The starting design is a 67-residue minibinder set against a bacterial Peptidase M15A C-terminal domain-containing protein. None of these binders has been made or tested, so the structures and the effects on binding are all predictions.

Target sequence: MLKSPKNHIRISRNFILSEFECPCCKRVMIDFRLVDMLEILRKKIGDKPIIVNSGYRCVEYNQKVGGVPESYHLYGMAADVRVPGVAPAELLAYAEEVGFLGLGLYDTFCHLDIRYNYTRWEG

Starting binder: MKELEKEIEELKKKYKTSKELVEELIKLLRRYIKGGLKGIEVDDEYVTLSYRDKDFDLKVKIKKNDQ

In silico complex, binder last:
């Protein structure tokens, strides 16, 4: 799906806001702590590109994809990410070292969020 | 605060596109209030930059030509 031109705004060294937009409505909300932690993660993995599969989700989109009603994606505090050449389990271990407390392991990506209490799961 | 407001107005005069203005505002706000810039939100009309410790937001209207 094409990224919205209005969101083509650089928000950090390696990230552009449109990478996090909701594909349903093209709106976006992002907490800068999430971006800062993703930048730290990128450095830890040798500056390999981090691909954002899903960032902000509006309520409608979150329901469509089976997200929980209290998903951190709704508040711009979560990203589903992958790194070509880095297995999801390895990426998750790096993310835990960075300090992400919401840690979901999936077959082809990791869910990372900046929640308050440590939670790790497998999908 | 008054000094920050003056710098914001100078950036608005200097940068014509929403993209360039917002990017410079992010740099400015991160320098001025370390840890105070919370987030960014974009809807159909505005880019909103929110502060962690303030009860107001900085809004930049999205111009049609910026796409």
């Amino acid at each position: 799906m094409l990224k919205s031109p209005k969101n083509h705004i650089r928000i950090s060294r390696n990230f552009i806001l449109s990478e996090f937009e909701c594909p349903c409505c093209k709106r976006v909300m992002i907490d800068f702590r999430l971006v800062d932690m993703l930048e730290i993660l990128r450095k830890k993995i040798g500056d390999k590109p981090i691909i954002v599969n899903s960032g902000y989700r509006c309520v409608e989109y979150n329901q469509k994809v089976g997200g929980v009603p209290e998903s951190y994606h709704l508040y711009g505090m979560a990203a589903d990410v992958r790194v070509p050449g880095v297995a999801p389990a390895e990426l998750l271990a790096y993310a835990e070292e960075v300090g992400f407390l919401g840690l979901g392991l999936y077959d082809t990506f990791c869910h990372l969020d900046i929640r308050y209490n440590y939670t790790r799961w497998e999908g | 605060m008054k000094e920050l407001e003056k710098e914001i107005e100078e950036l608005k005069k200097k940068y014509k596109t929403s993209k360039e203005l917002v990017e410079e505002l992010i740099k400015l706000l991160r320098r001025y209030i370390k840890g105070g810039l919370k987030g960014i939100e974009v809807d159909d009309e505005y880019v909103t930059l929110s502060y962690r410790d303030k009860d107001f937001d900085l809004k930049v209207k999205i111009k049609k030509n910026d796409q």

Residues below belong to the binder unless marked as the target's. The binder's first strand lies alongside a target strand, with Lys38, Ile40 and Val42 making backbone hydrogen bonds to target Phe32, Ile30 and Val28, respectively. From the second helix, Val22 rests on target Ile9, Ile26 meets target Ile11, and Glu23 hydrogen-bonds to the backbone of target Arg10.

Ile26, Arg30, Leu37 and Ile40 gather around target Phe32. Salt bridges join Arg30 to target Asp36, Glu41 to target Arg27, and Asp44 to target Lys6. Each trial mutates the best design so far, called the parent, and is judged against it.

## Trial 1: Position 38

With isoleucine in place of Lys38, predicted binding to the target is impaired. The backbone hydrogen bond to target Phe32 survives, and the new side chain leans on that ring. However, Leu37 shifts from the ring to target Arg33, while Asp43 and Asp44 lose their polar links to target Lys6. The added hydrophobic contact seems to come at the expense of existing ones. The parent stays.

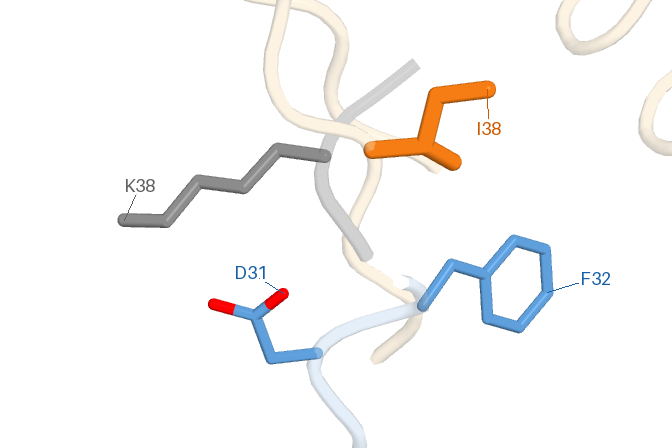
Isoleucine in place of Lys38 near target Asp31 and Phe32, with the old side chain gray, the new one orange and target residues blue. Here and below, any dashes link polar atoms that lie close in one sampled model; the description keeps to bonds found in a majority of the models.

## Trial 2: Positions 1, 38 and 56

The computed call for asparagine in place of Met1, isoleucine in place of Lys38 and tyrosine in place of Phe56 is a loss. Positions 1 and 56 make no lasting contact with the target in either form. Ile38 again meets target Phe32 as Leu37 leaves it, and Asp43 loses its hydrogen bond to target Lys6. The extra mutations do not rescue Ile38, and the set is dropped.

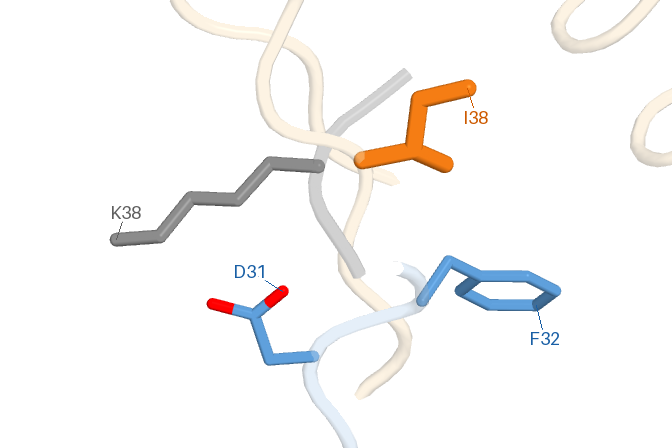
Isoleucine in place of Lys38, with target Asp31 and Phe32.

## Trial 3: Position 30

Tryptophan in place of Arg30 is expected to leave the binder about as potent as the parent. Arginine lies against target Phe32 and pairs with target Asp36, whereas tryptophan only grazes the aspartate. Ile26 also slips off target Phe32. The contacts do not explain this tolerance, but it suggests that the salt bridge is dispensable. With no gain, the parent is retained.

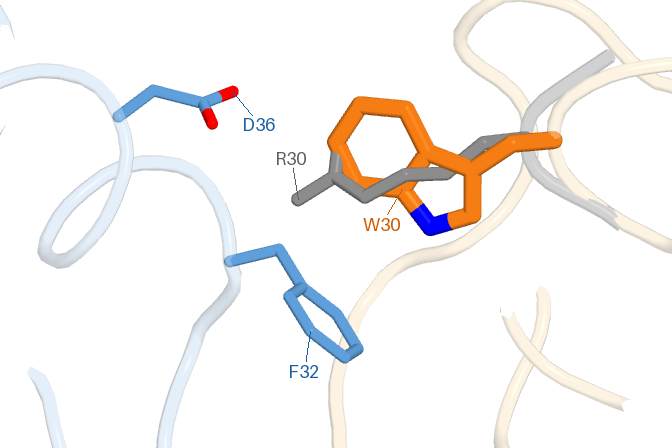
Tryptophan in place of Arg30, with target Phe32 and Asp36.

## Trial 4: Positions 32 and 38

With valine in place of Tyr32 and isoleucine in place of Lys38, modelled binding weakens. Neither residue at helix position 32 engages the target steadily. Ile38 once more takes over from Leu37 on target Phe32. Arg30 gains a hydrogen bond to the backbone of target Ile11, but Glu41 loses its salt bridge and Val42 parts from target Lys6. Neither mutation is kept.

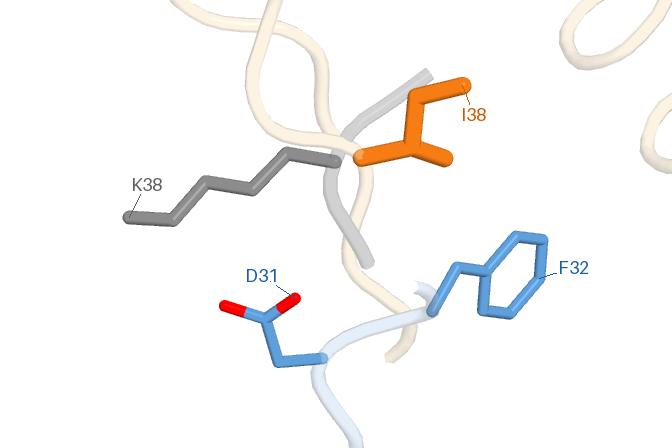
Isoleucine in place of Lys38, beside target Asp31 and Phe32.

## Trial 5: Positions 30 and 38

For leucine in place of Arg30 and alanine in place of Lys38, the prediction is a loss. Leucine maintains contact with target Phe32 but cannot form the salt bridge to target Asp36. Alanine preserves the backbone bond, while Glu41 comes away from target Met29. Two positive charges disappear together, so the cost cannot be assigned to either, and both mutations are discarded.

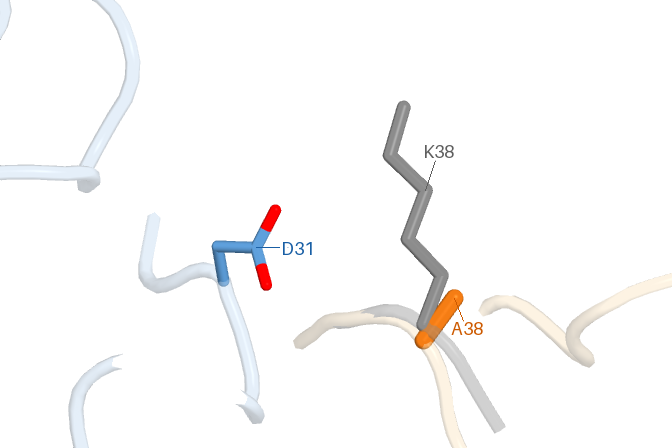
Alanine in place of Lys38, with target Asp31.

## Trial 6: Positions 26, 40 and 67

Methionine in place of Ile26, leucine in place of Ile40 and threonine in place of Gln67 are predicted to make the binder far less potent. Met26 still touches target Ile11 and Phe32, and Leu40 still touches target Leu17, Ile30 and Phe32. Thr67 gives up only a faint contact with target Pro5.

Elsewhere, Lys19 moves from target His8 to Ile9, Glu41 loses its salt bridge, and Lys64 meets target Lys6 as Val42 leaves it. These shifts do not clearly explain so large a drop. Shape may matter, since isoleucine branches close to the backbone and both fills space and favors strands differently from its replacements. The parent stands.

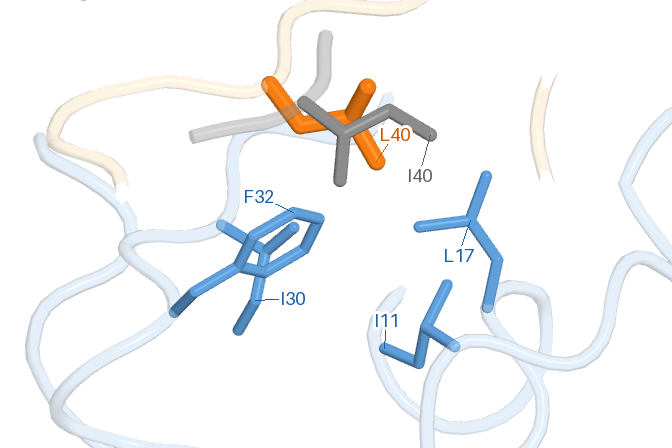
Leucine in place of Ile40, among target Ile11, Leu17, Ile30 and Phe32.

## Trial 7: Positions 19, 39 and 41

With methionine in place of Lys19, isoleucine in place of Gly39 and methionine in place of Glu41, computed binding is impaired. Met19 trades target His8 for Lys6 and Ile9, and Met41 lies against target Arg27 and Met29 without a salt bridge.

Glycine only brushes the target, but Ile39 takes over Ile40's contact with target Leu17 and its backbone bond to target Ile30. The backbone bond to target Phe32 likewise passes from Lys38 to Leu37. The strand pairing thus slips by one residue, a plausible cause of the loss, and the set is not carried forward.

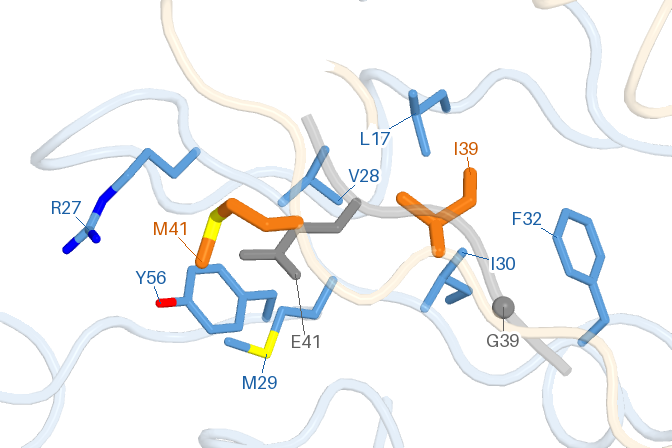
Isoleucine in place of Gly39 and methionine in place of Glu41, with target residues including Leu17, Arg27, Met29, Ile30 and Phe32.

## Trial 8: Positions 22 and 38

The modelled call for alanine in place of Val22 and glutamine in place of Lys38 is a loss. Ala22 still reaches target Ile9, now joined by Glu23 and Val47, and Gln38 holds the backbone bond. The contacts offer no clear cause. Alanine may cover the hydrophobic isoleucine less well, or the lysine's charge may be missed near target Asp31. The parent is unchanged.

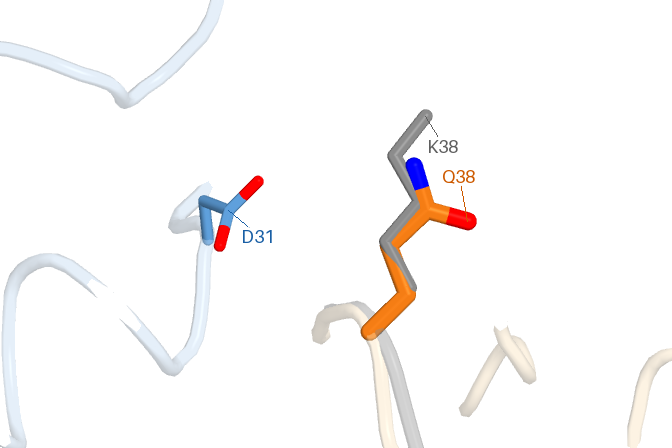
Glutamine in place of Lys38, with target Asp31.

## Trial 9: Positions 30, 32 and 41

Lysine in place of Arg30, arginine in place of Tyr32 and glutamine in place of Glu41 are expected to make the binder more potent. Lys30 stays on target Phe32 and exchanges the salt bridge for a hydrogen bond to the backbone of target Ile11, which Ile40 now also touches. Gln41 remains on target Met29 without pairing with target Arg27. Arg32, like the tyrosine, has no stable partner on the target.

No single mutation can take the credit, but neither lost salt bridge appears essential. All three pass into the new parent.

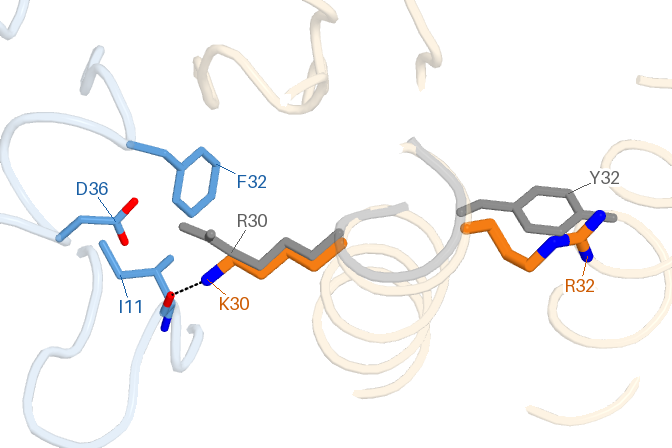
Lysine in place of Arg30 and arginine in place of Tyr32, with target Ile11, Phe32 and Asp36.

## Trial 10: Position 38

With isoleucine in place of Lys38 in the new parent, predicted binding is reduced. Ile38 contacts target Phe32 while Leu37 moves to target Arg33. Ile40 shifts from target Ile11 to Ile30, and Lys19 leaves target His8. Leu37 has left the ring in every Ile38 variant, which suggests that the two compete for it. Lys38 stays.

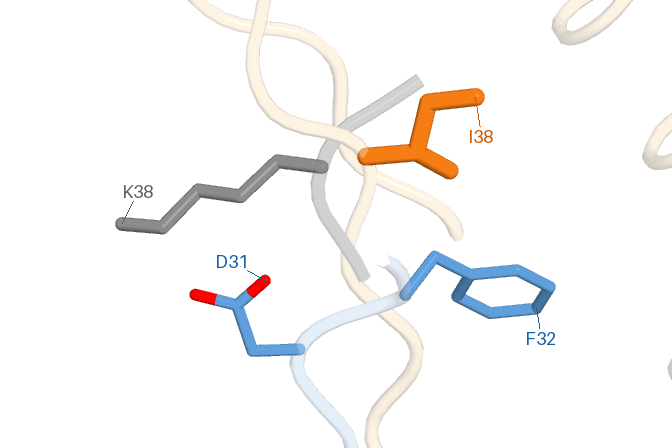
Isoleucine in place of Lys38 in the new parent, with target Asp31 and Phe32.

## Trial 11: Positions 30, 47 and 62

The computed call for arginine in place of Lys30, arginine in place of Val47 and glutamine in place of Ile62 is a large loss. The variant has no reliably modelled placement on the target, so its contacts cannot be read. In the parent, Val47 skims target Ile9 and Ile62 rests on target Lys6. Since the starting design accommodates Arg30, suspicion falls on the two polar replacements, which could disturb the binder's own hydrophobic packing. All three are dropped.

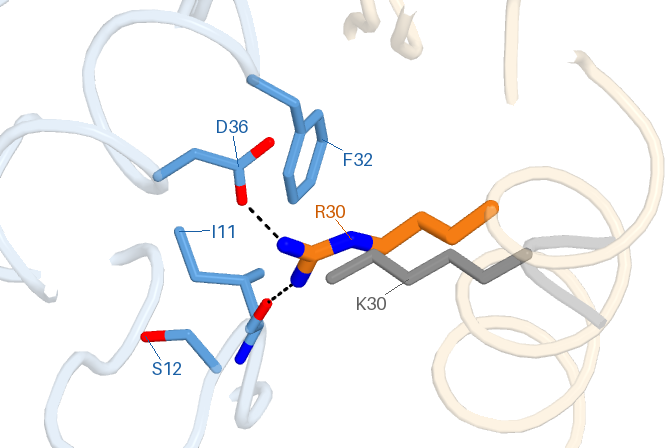
Arginine in place of Lys30, with target Ile11, Ser12, Phe32 and Asp36.

## Trial 12: Positions 43 and 44

Phenylalanine in place of Asp43 and valine in place of Asp44 are predicted to leave the binder far less potent. In the parent, Asp43 lies against target Arg27 and hydrogen-bonds through its backbone to target Lys6, while Asp44 forms a salt bridge with that lysine. The replacements make only glancing contact, and Val42 also loses target Lys6. This positively charged patch probably needs an acidic partner, and aspartate may also help the loop turn. Both aspartates remain.

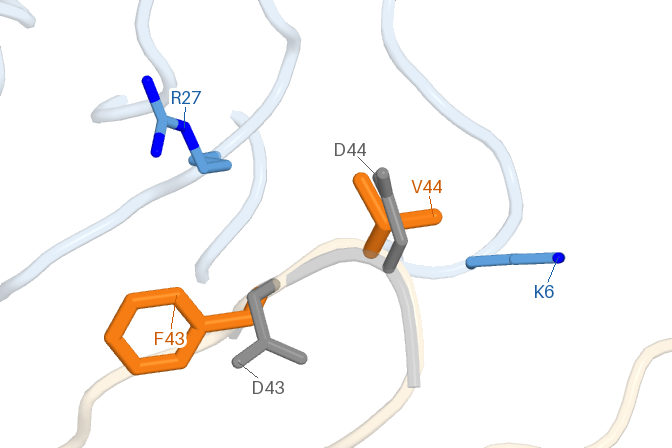
Phenylalanine in place of Asp43 and valine in place of Asp44, with target Lys6 and Arg27.

## Trial 13: Position 64

With leucine in place of Lys64, modelled binding is improved. The parent's lysine has no persistent target contact, whereas leucine settles against target Lys6. Ile40 loses its contact with target Ile11. A lysine has a long hydrocarbon stem below its charged tip, so leucine plausibly adds nonpolar packing while removing a nearby like charge. This gain belongs to a single mutation, and Leu64 joins the parent.

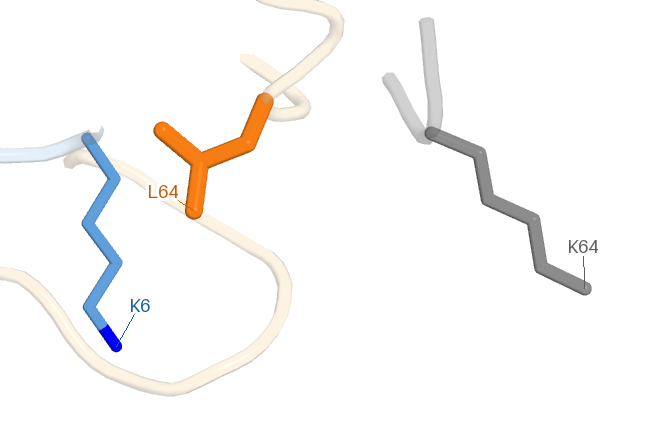
Leucine in place of Lys64 beside target Lys6, with the old binder overlaid on the new pose.

## Trial 14: Positions 34 and 41

For proline in place of Lys34 and methionine in place of Gln41, the prediction is a gain. Loop position 34 has no steady target contact before or after, though proline may stiffen the loop. Met41 lies on target Met29 as glutamine did, and may suit that nonpolar neighbor better. Its earlier appearance in a losing design came alongside a slipped strand. The two mutations are not separated here, and both enter the parent.

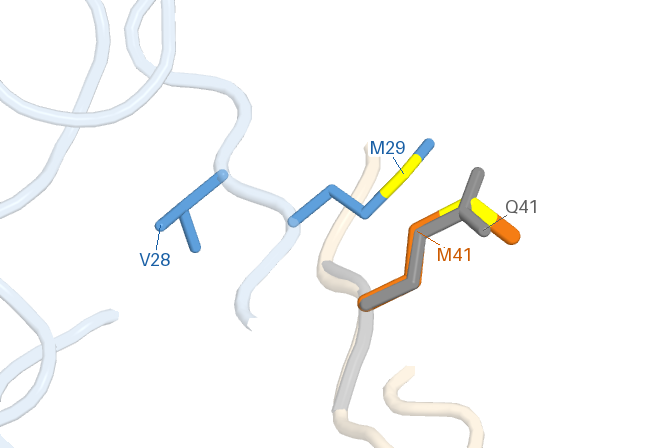
Methionine in place of Gln41, with target Val28 and Met29.

## Trial 15: Position 37

Lysine in place of Leu37 is expected to make the binder less potent. Leucine covers target Phe32, whereas lysine gives up that contact and brings a positive charge near target Arg33. Lys38 and Leu49 now touch the ring, apparently without making up the difference. Lost packing and charge repulsion probably both contribute, and Leu37 is retained.

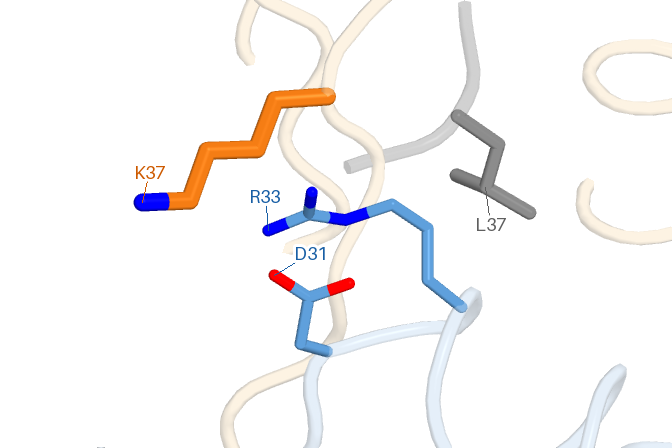
Lysine in place of Leu37 near target Asp31 and Arg33, with the old binder overlaid on the new pose.

## Trial 16: Positions 39 and 57

With leucine in place of Gly39 and glutamate in place of Asp57, computed binding is impaired. Leu39 presses on target Met29 and Asp31, where glycine made only light contact with the target strand. Position 57 stays clear of the target. Both bulky replacements tried at position 39 occur in losing designs, hinting that space is tight, although neither is tried alone. The parent is kept.

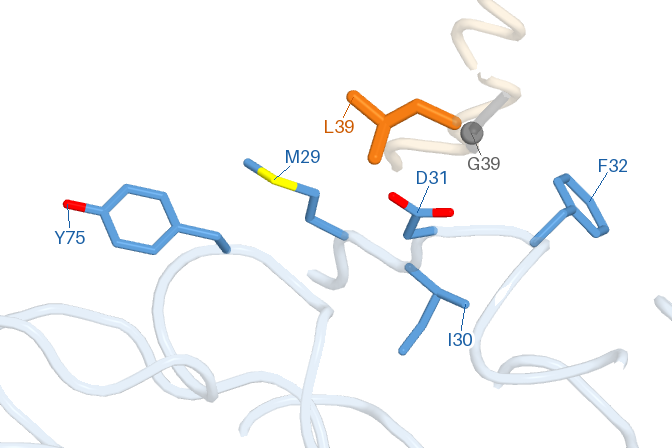
Leucine in place of Gly39, with target Met29, Ile30, Asp31, Phe32 and Tyr75.

## What the predictions favor

The best design overall comes from trial 14 and carries Lys30, Arg32, Pro34, Met41 and Leu64. It is predicted to bind far better than the start, with a confidently modelled interface.

Final binder: MKELEKEIEELKKKYKTSKELVEELIKLLKRRIPGGLKGIMVDDEYVTLSYRDKDFDLKVKIKLNDQ

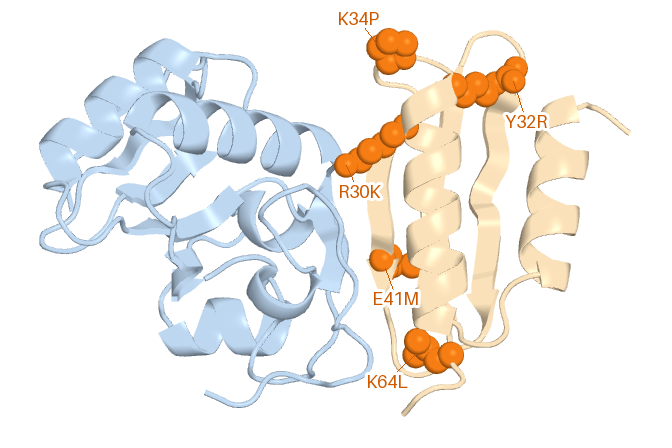
The final complex, with the target pale blue, the binder pale orange and side chains that differ from the start shown as orange spheres.

The predictions favor a strand paired in its original register through Lys38, Ile40 and Val42, with glycine at position 39. Around it, nonpolar side chains cover the target's hydrophobic residues: Val22 on target Ile9, Ile26 on target Ile11 and Phe32, Leu37 on target Phe32, Ile40 on target Leu17 and Phe32, and Met41 on target Met29. Lys30 links to the target backbone, and the starting salt bridges at positions 30 and 41 appear optional. Target Lys6 is best served by both kinds of chemistry, with polar bonds from Asp43 and Asp44 and nonpolar packing from Val42 and Leu64.

The predictions argue against isoleucine at position 38, a positive charge at position 37, and hydrophobic replacement of both loop aspartates. With less certainty, because the mutations come in groups, they also discourage bulk at position 39, polar residues at positions 47 and 62, and reshaping the isoleucines at positions 26 and 40.